Substitutions in a nanobody against an RNase H-like protein

A phenylalanine stands on a helical face of the target, with leucines and a valine beside it and charged side chains farther out. The target is the reverse transcriptase/retrotransposon-derived protein RNase H-like domain-containing protein of Austropuccinia psidii MF-1, and the sequence used may be just one domain of it. The binder is a nanobody (VHH). All structures and binding changes here come from computer prediction, and none is measured at the bench.

Target sequence: MTEERVKAYEELEDSLTNAPFLLIPDSKVPFKLYIDACGEGLGAELHQTQIINDKSVEGPICFISRQIKPTEARYGESQVEFLCLVWSLEKLHYYLDGTVFDLITN

Starting nanobody: QVQLQESGGGLVQAGGSLRLSCAASGTISSFTAMGWYRQAPGKEREFVATIYDEEYTDYADSVKGRFTISRDNAKNTVYLQMNSLKPEDTAVYYCAVIDLERDFDDYWGQGTQVTVSS

Modelled complex:
């Protein structure tokens, strides 16, 4: 097994055994919405920074994602990013409607 | 199953204004983005503007400040107010509806001609 294959295998094991701990949403804390629209996928992560055991902890509330179909390649890069944003707002409407939140893009 | 009907195109002098309308009919989800694209002869179709709602709109750089997109959800209609028109705005303008529930399935109108004379 090559070093590249061993590294890839170890990274997969870490992901499977260290799944992120989801925070319970706190309605009094602002949300952070991370979006990523790239290559073959769209994704968004909803986060909050909460005080847990007297420490500031940022963590995820939920994740949404989907694959981009080949037929969607007709949209330009900036258009797909805009569509990803509004798709995220629709999917996460329960949390985000009527709130002020931070939008973070990569 | 979704049908789009554009209207409001025509011939106008440079510096003038036009308002395009596009009514959508048929079965679509309640979560859509609506937009306008245009194609000049010999050129690729290009993005003009997209709207989700009054807070979330996007414009091509070439039209910012001159064009305003809006929608009336009760009528399933999108509008494009085009001010300070230039000859380079001459194109066929296409309305689009993008279904945010169904992996960005899109629907397109047949287009309306806008011609801006110098």
């Amino acid at each position: 097994m090559t070093e590249e294959r061993v590294k890839a295998y170890e990274e997969l094991e870490d992901s499977l055994t260290n799944a992120p701990f989801l925070l319970i949403p706190d309605s009094k804390v602002p949300f952070k919405l991370y979006i990523d629209a790239c290559g073959e996928g769209l994704g968004a992560e909803l986060h909050q920074t909460q005080i847990i055991n007297d420490k500031s902890v940022e963590g995820p509330i939920c994740f949404i994602s989907r694959q981009i179909k080949p037929t969607e390649a007709r949209y330009g890069e900036s258009q797909v990013e805009f569509l990803c944003l509004v798709w995220s707002l629709e999917k996460l409407h329960y949390y985000l409607d009527g709130t002020v939140f931070d939008l973070i893009t990569n | 199953q979704v049908q789009l009907q554009e209207s409001g195109g025509g011939l106008v002098q440079a510096g003038g204004s036009l308002r395009l309308s596009c009514a959508a009919s048929g079965t679509i989800s309640s979560f859509t983005a609506m937009g306008w694209y245009r194609q000049a002869p010999g050129k690729e179709r290009e993005f003009v503007a997209t709207i989700y709602d009054e807070e979330y709109t996007d414009y091509a750089d070439s039209v910012k400040g001159r064009f305003t997109i809006s929608r009336d959800n009760a009528k399933n209609t999108v509008y494009l107010q085009m001010n300070s028109l230039k000859p380079e705005d001459t194109a066929v303008y296409y309305c689009a509806v993008i279904d945010l529930e169904r992996d960005f399935d899109d629907y397109w109108g047949q287009g309306t001609q806008v011609t801006v004379s110098s």

Residues are numbered sequentially along each chain, with no antibody numbering scheme. That phenylalanine is the target's Phe82, and in the starting model the binder's CDR2 loop gathers around it with Thr50, Tyr56 and Asp58. The binder's framework residues Tyr37 and Phe47 meet target Gln79, while CDR3 reaches across to target Arg66 and Lys69. Each design is compared with the best one so far, called the reference, which is at first the starting nanobody.

Design 1. The binder's Arg102, in CDR3, has no consistent contact with the target. What happens when R102G removes its side chain?

Prediction: binding is improved, and this design becomes the reference. Gly102 only grazes target Arg66 and Lys69, but the interface shifts around it. Binder Tyr52 now packs against target Glu90 and hydrogen-bonds to it, the backbone of binder Leu100 bonds to Arg66, and binder Glu101 is no longer close to the like-charged Glu90. The binder gives up the bond from Tyr37 to target Gln79 and the packing of Ile98 on target Leu83. Glycine may let the loop settle better, and it also removes a positive charge from a positive neighbourhood.

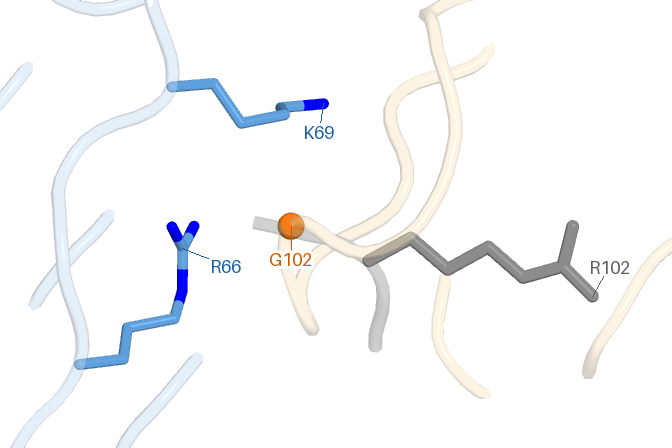
R102G beside target Arg66 and Lys69, with the old side chain in gray, the new residue in orange and the target's residues in blue. Here and below, any dashes link polar atoms that lie close in one sampled model; only those that persist from model to model count as bonds in the text.

Design 2. In CDR2, the binder's Tyr56 lies against target Phe82, Leu85 and Leu89. How does this hydrophobic patch receive the larger ring of Y56W?

Prediction: binding is much weaker, so the reference stays. The tryptophan keeps Phe82 but reaches neither leucine. Losing that nonpolar cover is a plausible cause, since a bigger ring helps only if it can lie against the surface.

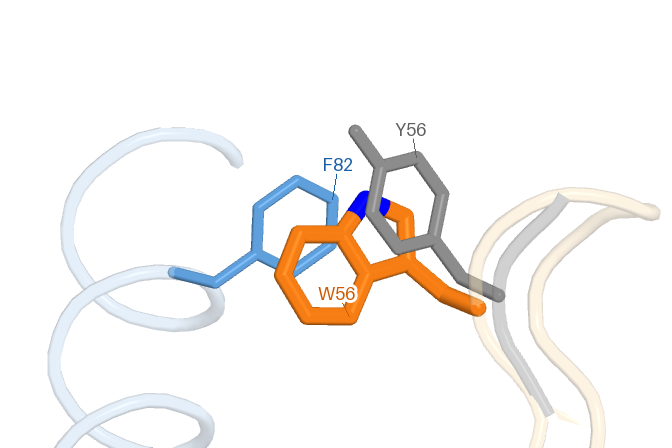
Y56W with target Phe82, the old binder laid onto the new pose.

Design 3. The binder's Phe104, in CDR3, starts out packed against target Leu42, Glu72, Leu83 and Trp87, but in the reference its contact is a backbone hydrogen bond to target Lys69. What follows from F104G?

Prediction: there is a large drop in binding, and Phe104 is kept. Gly104 merely brushes Lys69, without the hydrogen bond. Binder Asp99 gains a salt bridge to Lys69 and binder Asp106 a hydrogen bond to target Thr71, but these do not compensate. Glycine has the backbone atoms the old bond needs, so the phenyl ring may serve to hold the loop in shape.

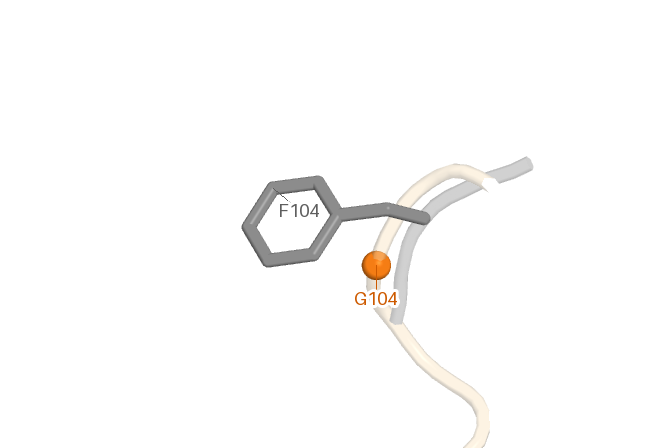
F104G in the binder's CDR3, with no target residue near enough to be drawn.

Design 4. The binder's Tyr52, in CDR2, rests on target Val86, Leu89 and Glu90 and hydrogen-bonds to that glutamate. How does Y52W compare?

Prediction: binding is reduced, and the substitution is dropped. Trp52 makes the same contacts, hydrogen bond included. Elsewhere, binder Tyr37 regains its bond to target Gln79, while binder Tyr56 comes off target Phe82. The bulkier ring may disturb its CDR2 neighbour, though the contacts at position 52 itself do not explain the loss.

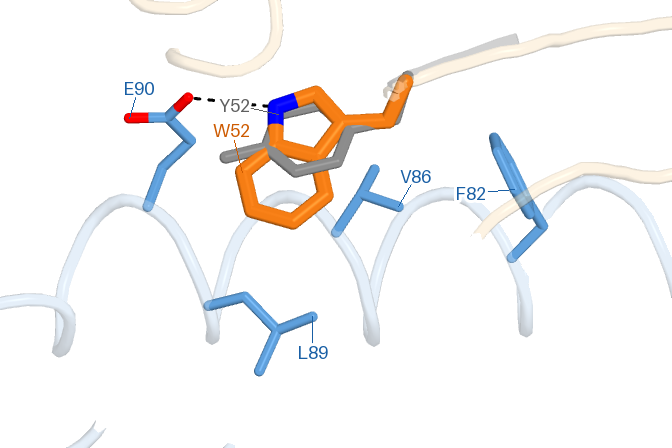
Y52W among target Phe82, Val86, Leu89 and Glu90.

Design 5. In CDR1, the binder's Phe31 leans on target Glu90 and Lys91. What does trimming it to a methyl group with F31A do?

Prediction: binding is stronger, and F31A joins R102G in the reference. Ala31 still touches Glu90 but no longer Lys91. Both are charged residues that favor water or polar partners, so a large nonpolar ring probably gains little there and may crowd them.

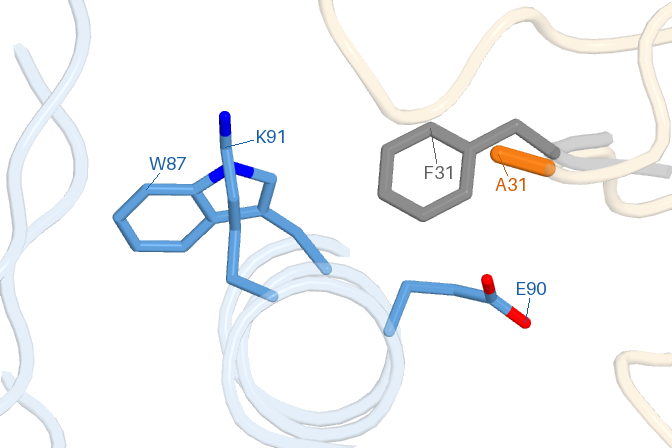
F31A near target Trp87, Glu90 and Lys91.

Design 6. The binder's Gly102 sits at the fringe of target Arg66 and Lys69. What if G102Y puts an uncharged aromatic side chain there?

Prediction: binding is weaker, and glycine remains. Tyr102 packs along target Gln67, Ile68 and Lys69, and binder Asp99 adds a backbone hydrogen bond to Lys69, so added contact is no guarantee of a gain. Both arginine and tyrosine trail glycine here, which suggests that small size or backbone freedom matters beyond any effect of charge.

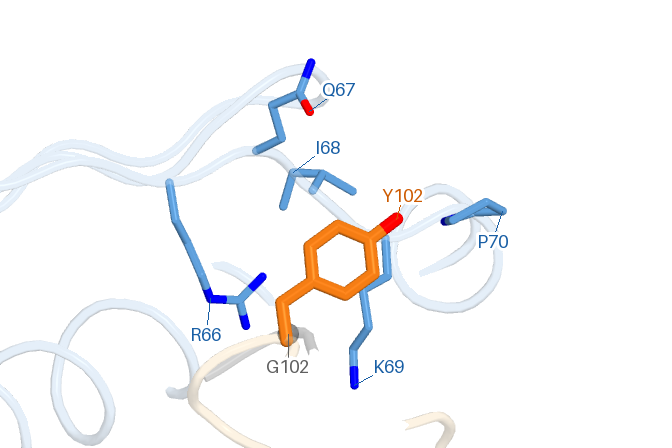
G102Y alongside target Arg66, Gln67, Ile68, Lys69 and Pro70.

Design 7. With Ala31 now in the reference, the binder's Tyr52 packs against target Val86 and Leu89 and hydrogen-bonds to Glu90. How does Y52W fare in this setting?

Prediction: binding is again reduced, and the reference keeps Tyr52. The tryptophan lies against Val86, Leu89 and Glu90, this time without the hydrogen bond. That loss cannot be the whole story, because design 4 retains the bond and also falls behind. Tyrosine's size and shape seem to suit this spot better.

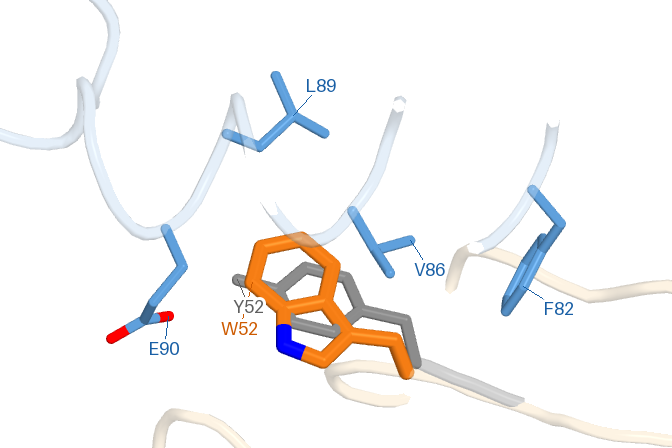
Y52W in the Ala31 background, with target Phe82, Val86, Leu89 and Glu90.

Design 8. The binder's Asp58, in CDR2, sits against target Phe82. What comes of D58N, which keeps the shape and removes the charge?

Prediction: binding is improved, and D58N is carried forward with R102G and F31A. Asn58 stays on Phe82 and adds a hydrogen bond to the backbone of target Ser78. An amide can donate a hydrogen bond, which a charged carboxylate cannot, and it is easier to bury beside an aromatic ring. Either property could account for the gain.

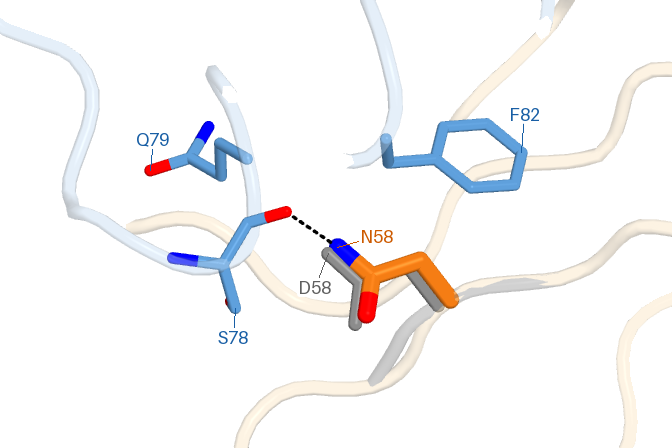
D58N next to target Ser78, Gln79 and Phe82.

Design 9. In CDR3, the binder's Leu100 packs against target Val86 while its backbone hydrogen-bonds to target Arg66. What is the effect of L100N, a polar side chain of similar size?

Prediction: binding is far weaker, and Leu100 stays. The model cannot place this binder with confidence, so there are no new contacts to interpret. One inference is that leucine against valine is a hydrophobic anchor for the loop, which an amide cannot replace.

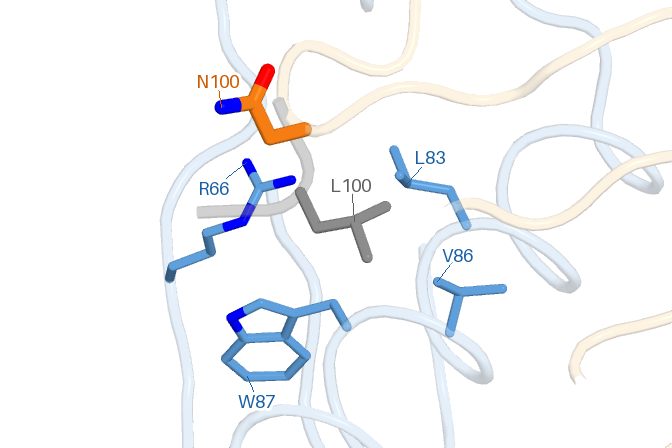
L100N with target Arg66, Leu83, Val86 and Trp87.

Design 10. The reference now includes Ala31 and Asn58, and binder Tyr56 still covers target Phe82, Leu85 and Leu89. What does Y56W do here?

Prediction: binding is essentially unchanged, and the reference stands. This time the tryptophan reaches both leucines as well as Phe82. Set beside design 2, this suggests that covering the patch matters more than which ring does it. The backgrounds differ by both F31A and D58N, so neither can be singled out as the reason for the tolerance.

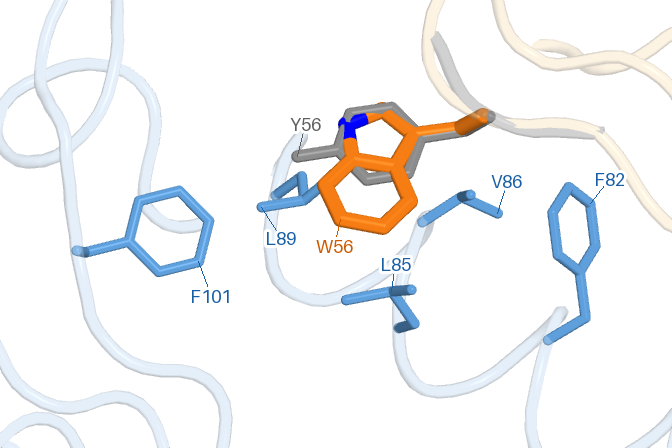
Y56W in the Ala31 and Asn58 background, with target Phe82, Leu85, Val86, Leu89 and Phe101.

Design 11. Binder Tyr56 spans target Phe82, Leu85 and Leu89 with a broad ring. How does the short, branched hydrophobe of Y56V compare?

Prediction: binding is weaker, so tyrosine stays. Val56 touches Phe82 and Leu85 but falls short of Leu89. Binder Ala33 and Tyr52 gain contact with Phe82, and binder Asn58 bonds to target Ser78, while binder Ala31 leaves target Glu90 and binder Asp106 loses its salt bridge to target Lys69. Hydrophobicity without reach appears to be insufficient.

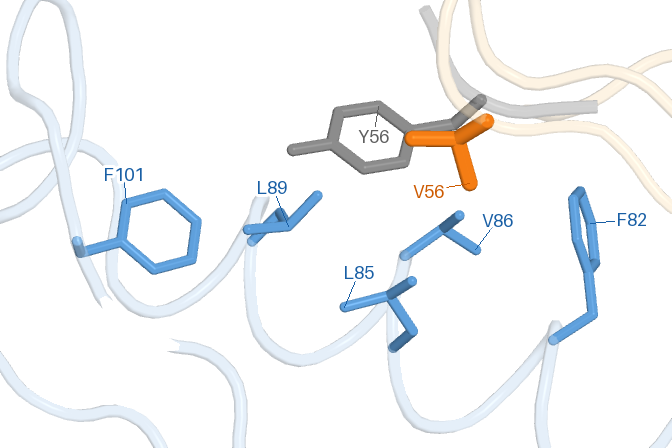
Y56V facing target Phe82, Leu85, Val86, Leu89 and Phe101.

Design 12. What if Y56K replaces the same binder tyrosine, on target Phe82, Leu85 and Leu89, with a long, flexible, positively charged chain?

Prediction: binding is reduced, and lysine is not adopted. Lys56 reaches Phe82 and Leu89 but misses Leu85, and binder Asp106 gains a hydrogen bond to target Tyr75. A narrow chain probably covers the patch less well than a ring, and its charge finds no partner there.

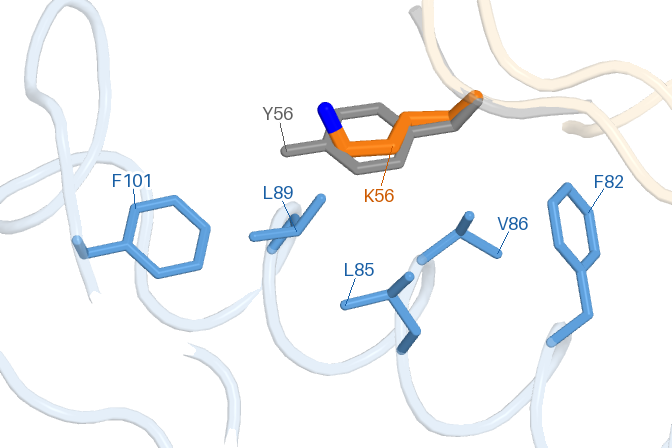
Y56K by target Phe82, Leu85, Val86, Leu89 and Phe101.

Design 13. The binder's Glu101, in CDR3, forms a salt bridge with target Lys91. What happens when E101Q neutralizes it?

Prediction: binding is about the same, and the reference keeps Glu101. Gln101 makes only glancing contact with target Arg66, Trp87, Glu90 and Lys91. The salt bridge seems to add little overall, perhaps because the negative Glu90 nearby offsets the attraction to Lys91.

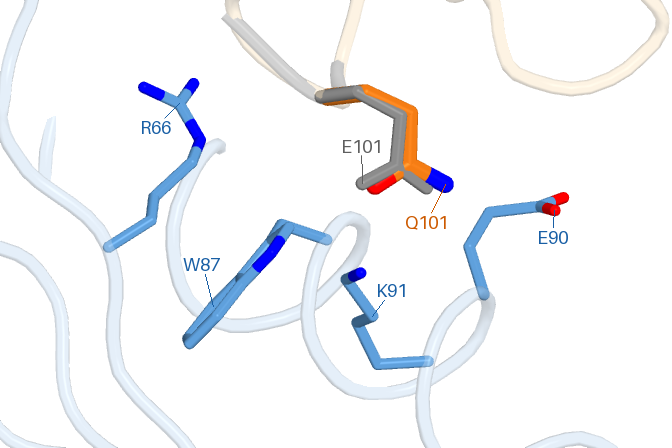
E101Q amid target Arg66, Trp87, Glu90 and Lys91.

Design 14. In CDR2, the binder's Thr57 only skims target Phe82. What does swapping its hydroxyl for a methyl group with T57V bring?

Prediction: no real change in binding appears, and Thr57 is retained. Val57 is just as marginal to Phe82. Added hydrophobicity presumably earns nothing when the side chain hardly meets the target.

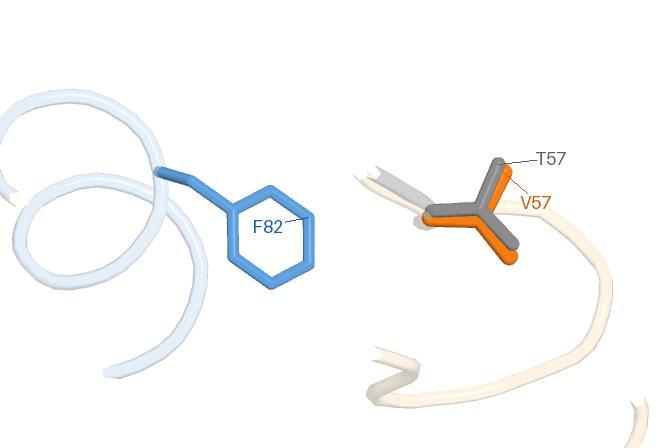
T57V with target Phe82.

Design 15. The binder's Thr50, also in CDR2, packs against target Phe82. How does the interface respond to the much larger side chain of T50W?

Prediction: binding is effectively unchanged, and the reference holds. Trp50 spreads across target Tyr75, Gln79 and Phe82. In CDR3, binder Phe104 and Asp106 lose their links to target Lys69, binder Asp103 forms a salt bridge to it instead, and Asp106 bonds to Tyr75. The extra packing and this rearrangement may cancel out.

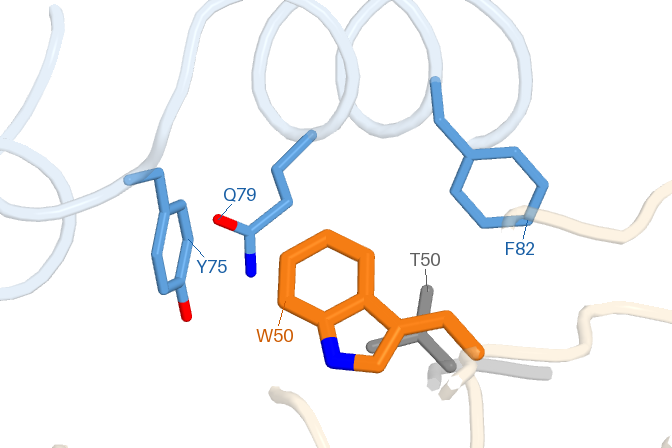
T50W against target Tyr75, Gln79 and Phe82.

Design 16. Arginine combines length and charge with a flat guanidinium group that can stack on rings. How does Y56R compare with binder Tyr56 on target Phe82, Leu85 and Leu89?

Prediction: binding is weaker, and the reference keeps its tyrosine. Arg56 lies on Phe82, Val86 and Leu89 but leaves Leu85, and binder Asn58 loses its bond to the backbone of target Ser78. As with lysine, incomplete cover and a charge on a nonpolar surface are likely costs.

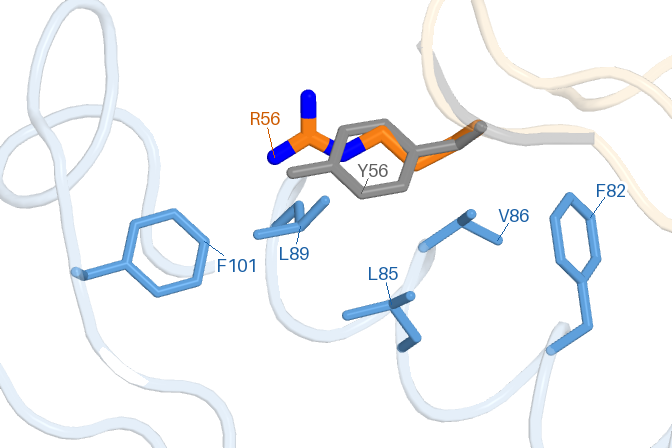
Y56R beside target Phe82, Leu85, Val86, Leu89 and Phe101.

The best overall is design 8, which carries R102G, F31A and D58N. Its predicted binding is much stronger than that of the starting nanobody, though the modelled interface is only moderately confident.

Final nanobody: QVQLQESGGGLVQAGGSLRLSCAASGTISSATAMGWYRQAPGKEREFVATIYDEEYTNYADSVKGRFTISRDNAKNTVYLQMNSLKPEDTAVYYCAVIDLEGDFDDYWGQGTQVTVSS

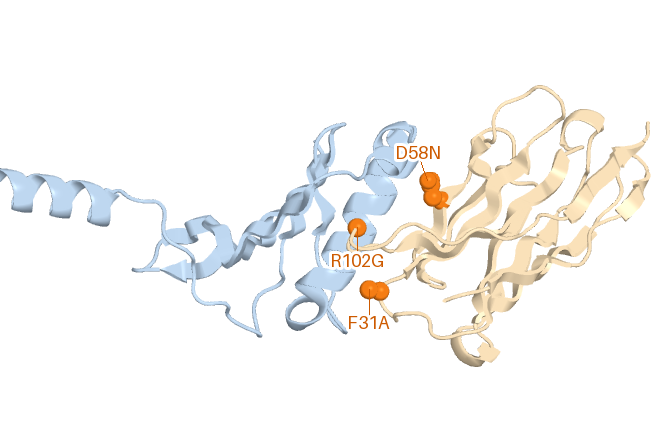
The whole final complex, with the target in pale blue, the binder in pale orange and the side chains that differ from the start as orange spheres.

What, then, does this target want? The predictions favor thorough cover of its hydrophobic helical face: Phe82, Leu85, Val86 and Leu89. Binder position 56 does best with an aromatic ring spanning Phe82 and both leucines, and every variant that misses part of that span falls behind. Tyrosine is the dependable choice, with tryptophan matching it in only one background. Binder position 52 favors tyrosine, lying on Val86 and Leu89 and bonding to Glu90, and position 58 favors a neutral amide that reaches the backbone of target Ser78.

In the binder's CDR3, the predictions favor keeping hydrophobic Leu100 and aromatic Phe104, whose backbones bond to target Arg66 and Lys69, with glycine at 102. Binder position 31, beside target Glu90, does better small. Positions 50, 57 and 101 tolerate the substitutions tried without gaining from them. The computed results argue against short or charged side chains at binder position 56, extra bulk at 31, 52 or 102, a negative charge at 58, a polar residue at 100 and removal of the ring at 104.